The target was the iron-sulfur cluster carrier protein.

Target sequence: MVNKGQIEEVLSKIVDPEIGLPITEMKLVDKIDINEKGEVSIEFHLTAPFCPPIFALHIAEEIKKNVSGIEGVKDVKVTLKGHYMAEAINKMVNKKK

Starting minibinder sequence: SEEERERALRENLALLIRLFLQIQGEVRRLLGDERRARRVMWELFDGAATSESMARAVRKAAREVGGDPRAVRLMNELMRTYNRVMRLLMQ

All structures and outcomes here were predicted by computer, and none was measured.

The first variant put lysine in place of the binder's Phe45, on helix 2, and phenylalanine in place of Leu89, on helix 4. Predicted binding was stronger, and this became the best design so far. The starting binder could not be placed reliably on the target. Now Lys45 hydrogen-bonded to the backbone of the target's Pro17 and lay against Glu18 and Phe55, while Phe89 met the target's hydrophobic Leu57, Met85 and Ile89. Both side chains suited their surroundings, but the two swaps arrived together, so neither could take sole credit.

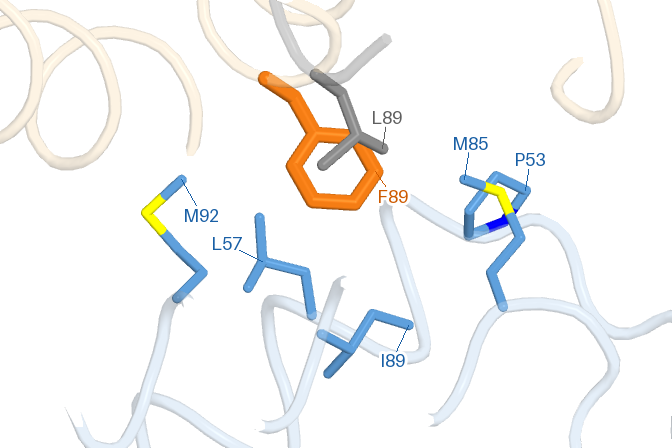
Phenylalanine (orange) in place of the binder's Leu89 (gray), with target residues including Leu57, Met85 and Ile89 in blue. Dashes in these pictures mark polar contacts in a single prediction; the text follows the consensus of the predictions, so the two can differ.

Isoleucine in place of Glu6, on the binder's helix 1, came out far ahead in the prediction and was kept. Glutamate had formed a salt bridge with the target's Lys95. Isoleucine gave up that charge pair but stayed against Lys95 and also reached the target's Met92. A nonpolar contact with methionine and the hydrocarbon stem of lysine may have been worth more here than the salt bridge.

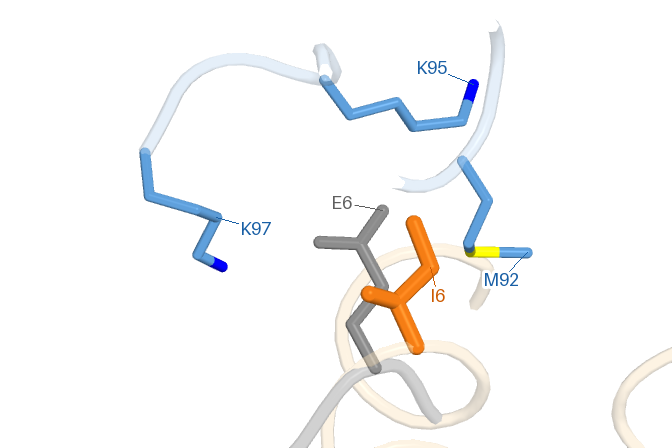
Isoleucine in place of Glu6, with the target's Met92, Lys95 and Lys97.

Next the binder received tyrosine in place of Leu13, on helix 1, and valine in place of Phe89. Predicted binding was far weaker, with no dependable arrangement of the complex. Leu13 had rested on the target's Ile54, Leu57 and His58, and Phe89 on the adjoining hydrophobic patch. Tyrosine may have crowded the first site, or valine left the second underfilled, but this variant could not separate the two.

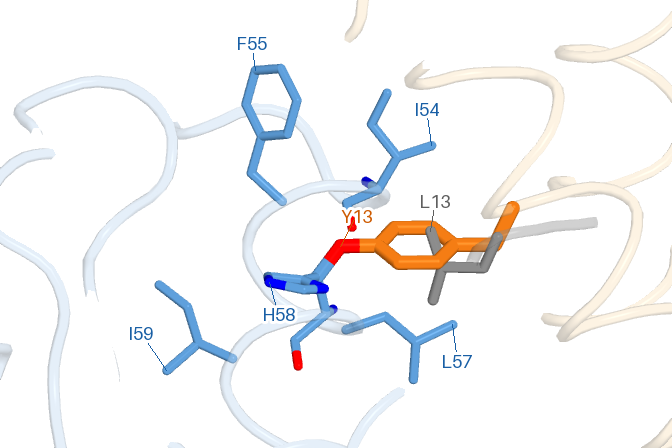
Tyrosine in place of Leu13, with target residues including Ile54, Leu57 and His58.

Tyrosine in place of the binder's Lys45 was expected to hurt. The ring still touched the target's Pro17, Glu18 and Phe55, but the hydrogen bond to the Pro17 backbone was gone. Elsewhere, the binder's Ile17 and Met90 lost their contacts with the target's Pro17 and Met85, respectively. The missing hydrogen bond was one plausible cause.

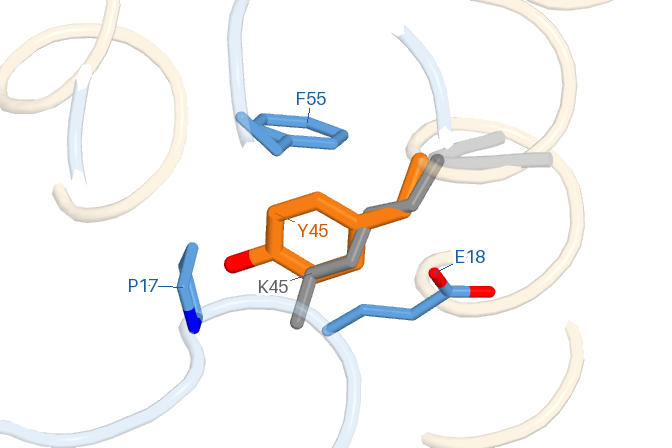
Tyrosine in place of Lys45, with the target's Pro17, Glu18 and Phe55.

With leucine in place of Ile6, the binder fell behind the best design so far in the prediction. Both isomers lay against the target's Met92 and Lys95, so the contacts did not explain the difference. Leucine branches one carbon farther from the backbone, and that shape may have fitted less well.

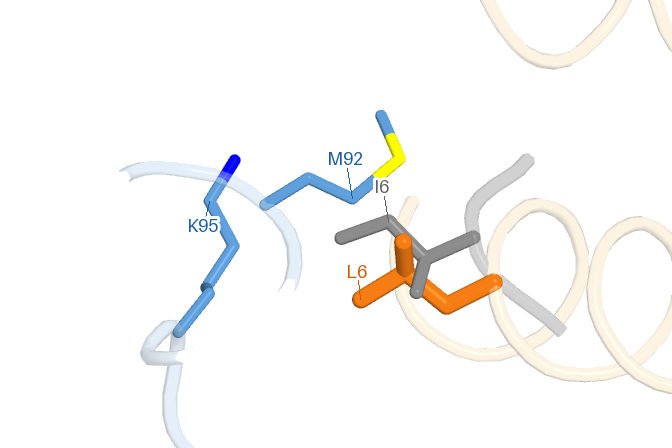
Leucine in place of Ile6, beside the target's Met92 and Lys95.

Methionine in place of Arg10, on the binder's helix 1, weakened predicted binding. Arginine had made a salt bridge with the target's Glu61 and a hydrogen bond to its Met92 backbone. Methionine touched the target's Leu57 and Glu61 but made neither polar link. The binder's Phe89 gained some packing, while Ile6 and Lys45 lost some. A positive side chain seemed the better partner for the acidic Glu61.

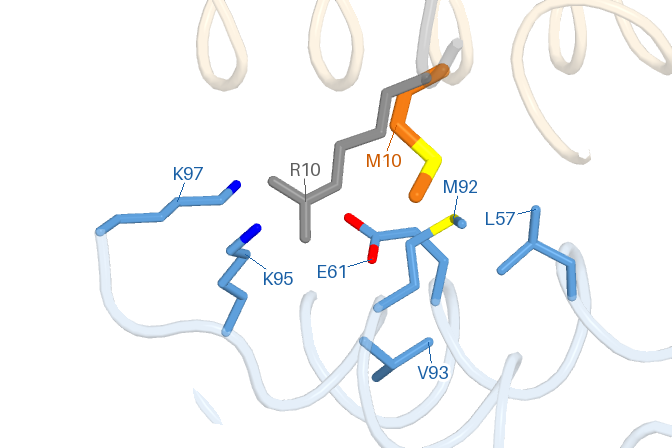
Methionine in place of Arg10, with target residues including Leu57, Glu61 and Met92.

Another variant combined methionine in place of Glu2, at the start of the binder's helix 1, with glutamine in place of Phe89. It came out far behind in the prediction, and its position on the target became uncertain. Glu2 had paired with the target's Lys95, which uncharged methionine could not do. Glutamine brought a polar amide where an aromatic ring had covered the target's Leu57, Met85 and Ile89. Either swap, or both, could have been responsible.

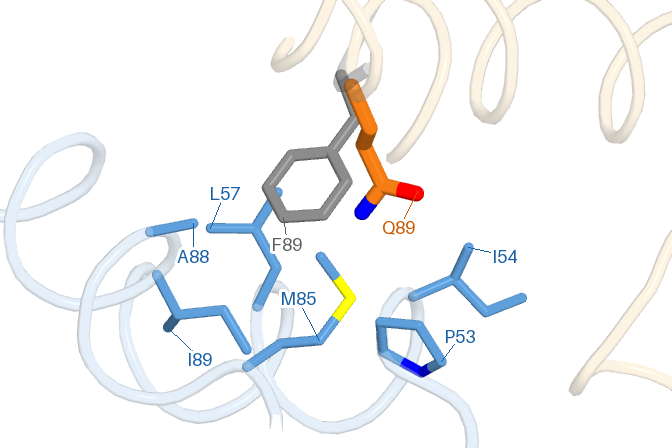
Glutamine in place of Phe89, laid onto the earlier design's pose, with target residues including Leu57, Met85 and Ile89.

Isoleucine in place of Tyr82, on the binder's helix 4, was expected to hurt badly, leaving no trustworthy model of the complex. Tyrosine had leaned on the target's Ile54, a modest contact for so large an effect. The shorter, beta-branched isoleucine may have lacked the reach, or the ring may also have supported the binder's own fold.

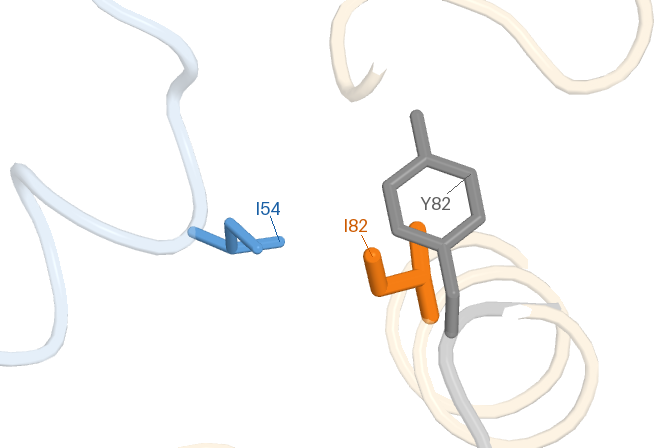
Isoleucine in place of Tyr82, laid onto the earlier design's pose, with the target's Ile54.

Histidine in place of the binder's Lys45 gave weaker predicted binding. It stayed against the target's Glu18 and Phe55 but lost both the packing and the backbone hydrogen bond at Pro17. As with tyrosine, this suggested that covering the surface did not make up for losing the polar link to the target's loop.

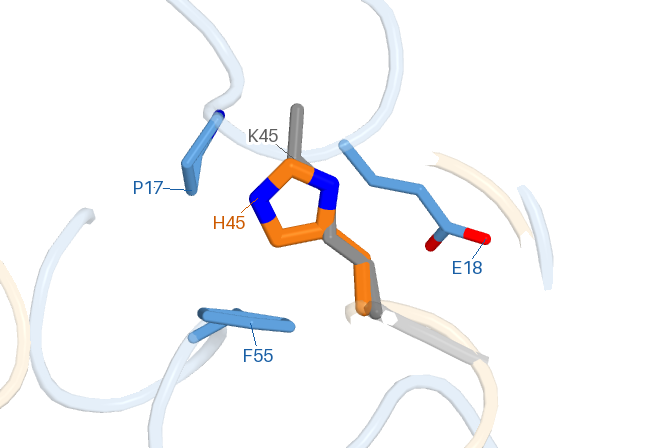
Histidine in place of Lys45, with the target's Pro17, Glu18 and Phe55.

Serine in place of Ala48, on the binder's helix 2, left predicted binding about the same and was not kept. Alanine had touched the target's Pro52 and Ile54, whereas serine retained only Ile54, and the binder's Lys45 lost its packing against Pro17. The position apparently tolerated another small side chain without benefiting from a hydroxyl.

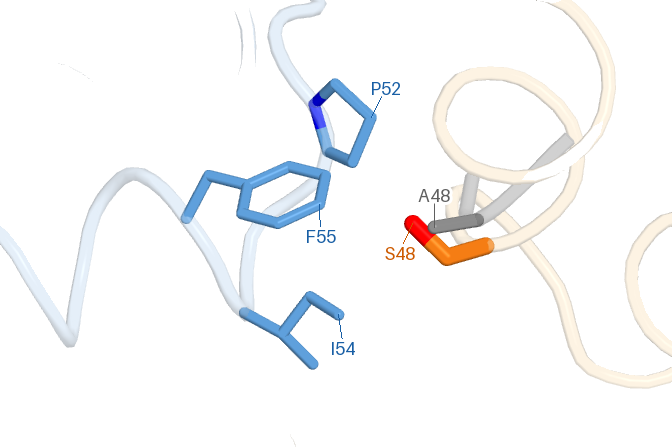
Serine in place of Ala48, with the target's Pro52, Ile54 and Phe55.

Aspartate in place of Arg5, on the binder's helix 1, was then paired with tyrosine in place of Lys45. The variant came out roughly level in the prediction, so the best design so far stood. Arg5 had only grazed the target's Met92, and aspartate made no consistent contact. The binder's Ile17 and Met90 lost the same contacts as with tyrosine alone, but this time Tyr45 kept the hydrogen bond to the target's Pro17 backbone. That fitted the idea that the bond mattered, although the contacts did not show how the aspartate made a difference.

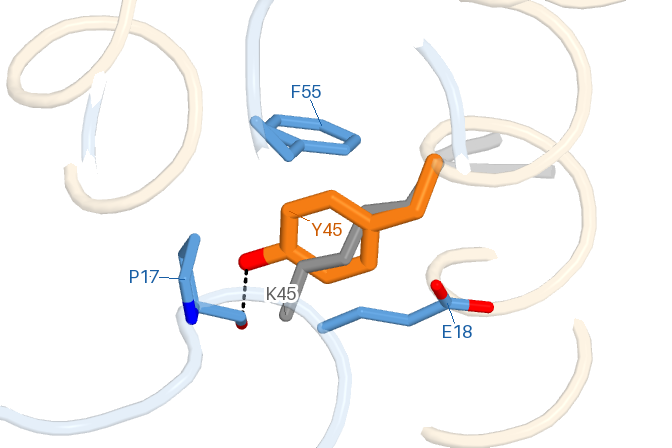
Tyrosine in place of Lys45, shown with the target's Pro17, Glu18 and Phe55.

Glutamine in place of Ile17, on the binder's helix 1, made predicted binding far weaker, and the binder no longer had a clear placement. Isoleucine had sat among the target's Pro17, Phe55 and His58, where a loop met a helix. A polar amide was probably a poor substitute for a hydrophobic side chain among those rings.

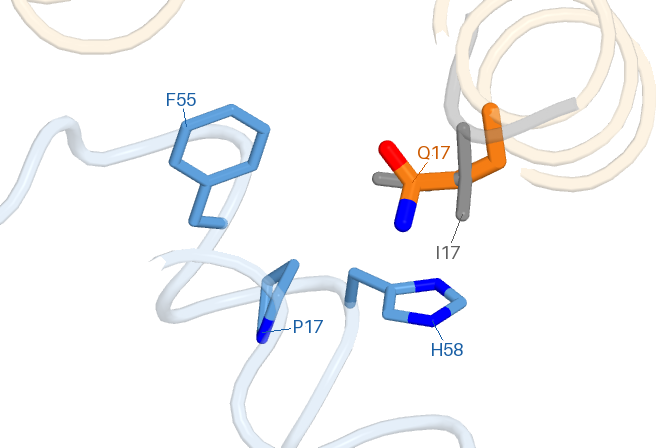
Glutamine in place of Ile17, with the target's Pro17, Phe55 and His58.

Lysine in place of Gln24, farther along the binder's helix 1, was expected to help greatly and was carried forward. Glutamine had made no lasting contact, whereas lysine hydrogen-bonded to the target's backbone at Pro17 and Glu18. The binder's Phe20 and Leu21 also settled against that loop. Meanwhile its Lys45 let go of Pro17, and its Asp46 no longer sat close to the like-charged Glu18. Lysine's long chain and terminal amine suit exposed backbone carbonyls, and Lys24 appeared to take over the anchoring of this loop.

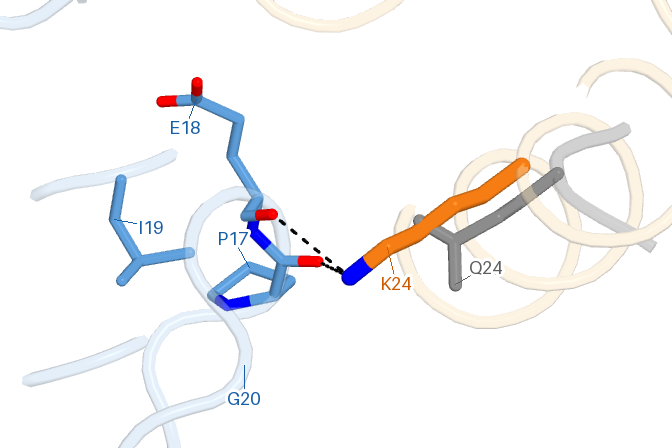
Lysine in place of Gln24, with the target's Pro17, Glu18, Ile19 and Gly20.

Phenylalanine in place of Leu16, also on the binder's helix 1, came out ahead in the prediction and gave a new best design so far. Leucine had touched only the target's Ile54, while the larger ring reached Phe55 too. The binder's Leu13 gained contact with the target's Glu61, and Phe89 traded the target's Pro53 for Ala88. Fuller coverage of the hydrophobic Ile54 and Phe55 was a likely reason for the gain.

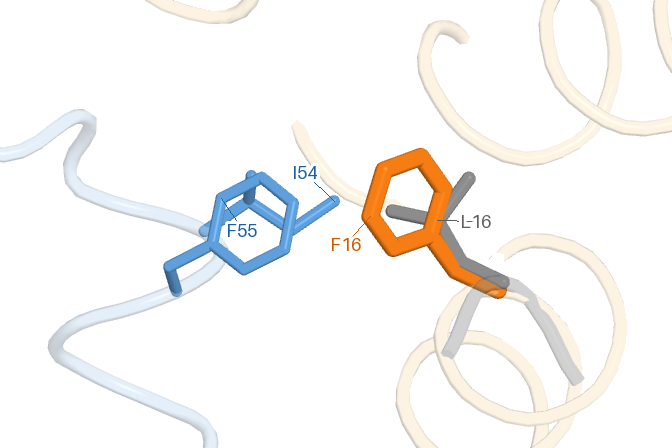
Phenylalanine in place of Leu16, with the target's Ile54 and Phe55.

Serine in place of Asp33, in a binder loop, came together with asparagine in place of Met90, on helix 4. Predicted binding hardly changed, and neither swap was retained. Position 33 had no regular partner on the target before or after, and asparagine gave up only a faint contact with the target's Met85. Both positions seemed peripheral.

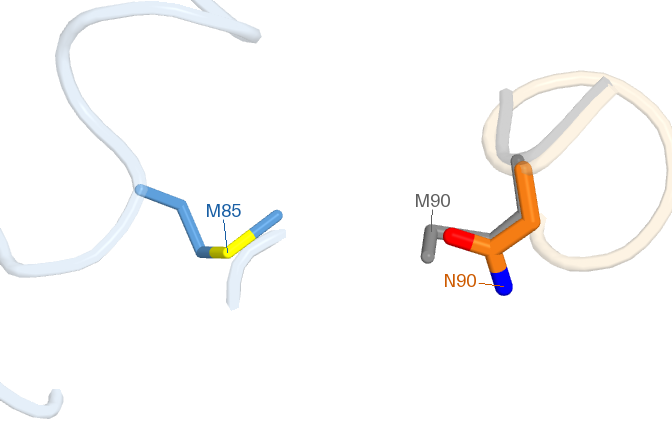
Asparagine in place of Met90, with the target's Met85.

Serine in place of Ala48 was tried again, now in a binder carrying Lys24 and Phe16. It was expected neither to help nor to hurt, and alanine stayed. Alanine had rested against the target's Pro52 and Phe55, while serine only brushed these and Ile54. Close packing here apparently contributed little.

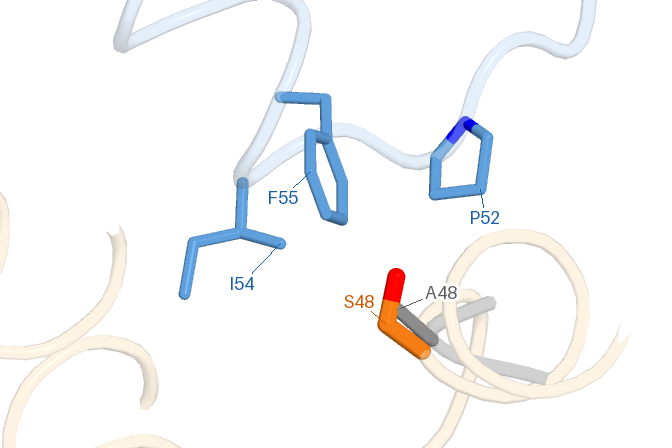
Serine in place of Ala48, shown with the target's Pro52, Ile54 and Phe55.

Glutamate in place of Asp46, on the binder's helix 2, made no appreciable difference to predicted binding and was not adopted. Both acids only skimmed the target's Pro52, so the longer side chain kept the charge and found no new partner.

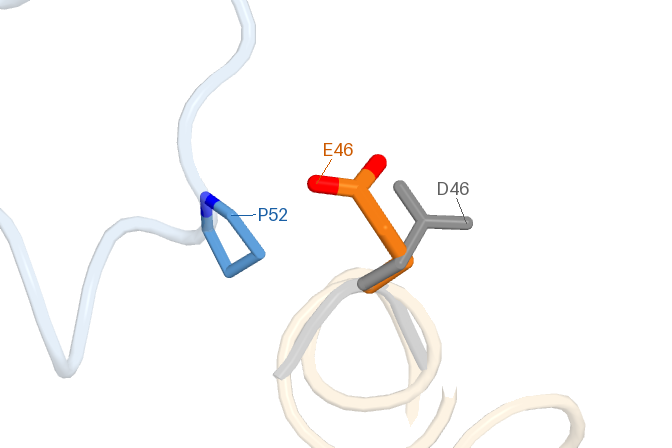
Glutamate in place of Asp46, with the target's Pro52.

The best design overall came out far ahead of the start in the prediction, with a confidently modelled interface. It carried isoleucine in place of Glu6, phenylalanine in place of Leu16, lysine in place of Gln24, lysine in place of Phe45 and phenylalanine in place of Leu89.

Final sequence: SEEERIRALRENLALFIRLFLQIKGEVRRLLGDERRARRVMWELKDGAATSESMARAVRKAAREVGGDPRAVRLMNELMRTYNRVMRLFMQ

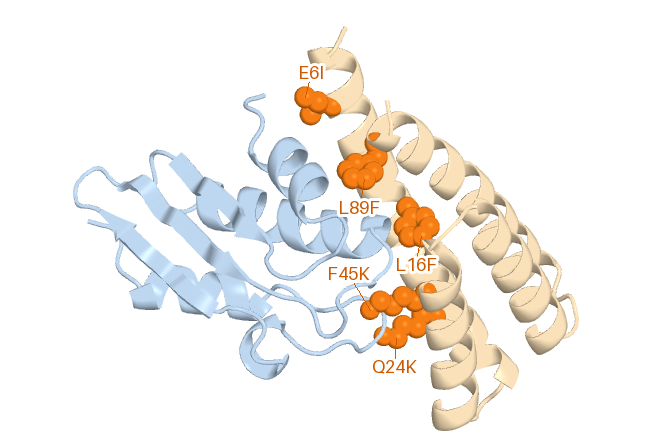
The final complex, with the target pale blue, the binder pale orange and the side chains that differ from the start as orange spheres.

Against this target, the predictions favored a hydrophobic binder face bordered by charged side chains. At its center, the binder's Leu13, Phe16, Ile17 and Tyr82 covered the target's Ile54, Phe55, Leu57 and His58. Single swaps supported aromatic rings at binder positions 16 and 82 and a nonpolar side chain at 17. The binder's Phe89 extended this face toward the target's Met85 and Ile89, although it was never tested alone.

At the edges, the predictions favored lysine at binder position 24, bonding to the backbone of the target's Pro17 and Glu18, and lysine at 45, which ended in salt bridges with the target's Asp16 and Glu18. They also preferred arginine at 10, opposite the target's Glu61, and isoleucine over glutamate or leucine at 6. The swaps tried at binder positions 33, 46, 48 and 90 mattered little. Those to avoid, by prediction, made the hydrophobic center polar, shrank its aromatic side chains, or removed polar links to the target's Glu61 or Pro17 without supplying a replacement.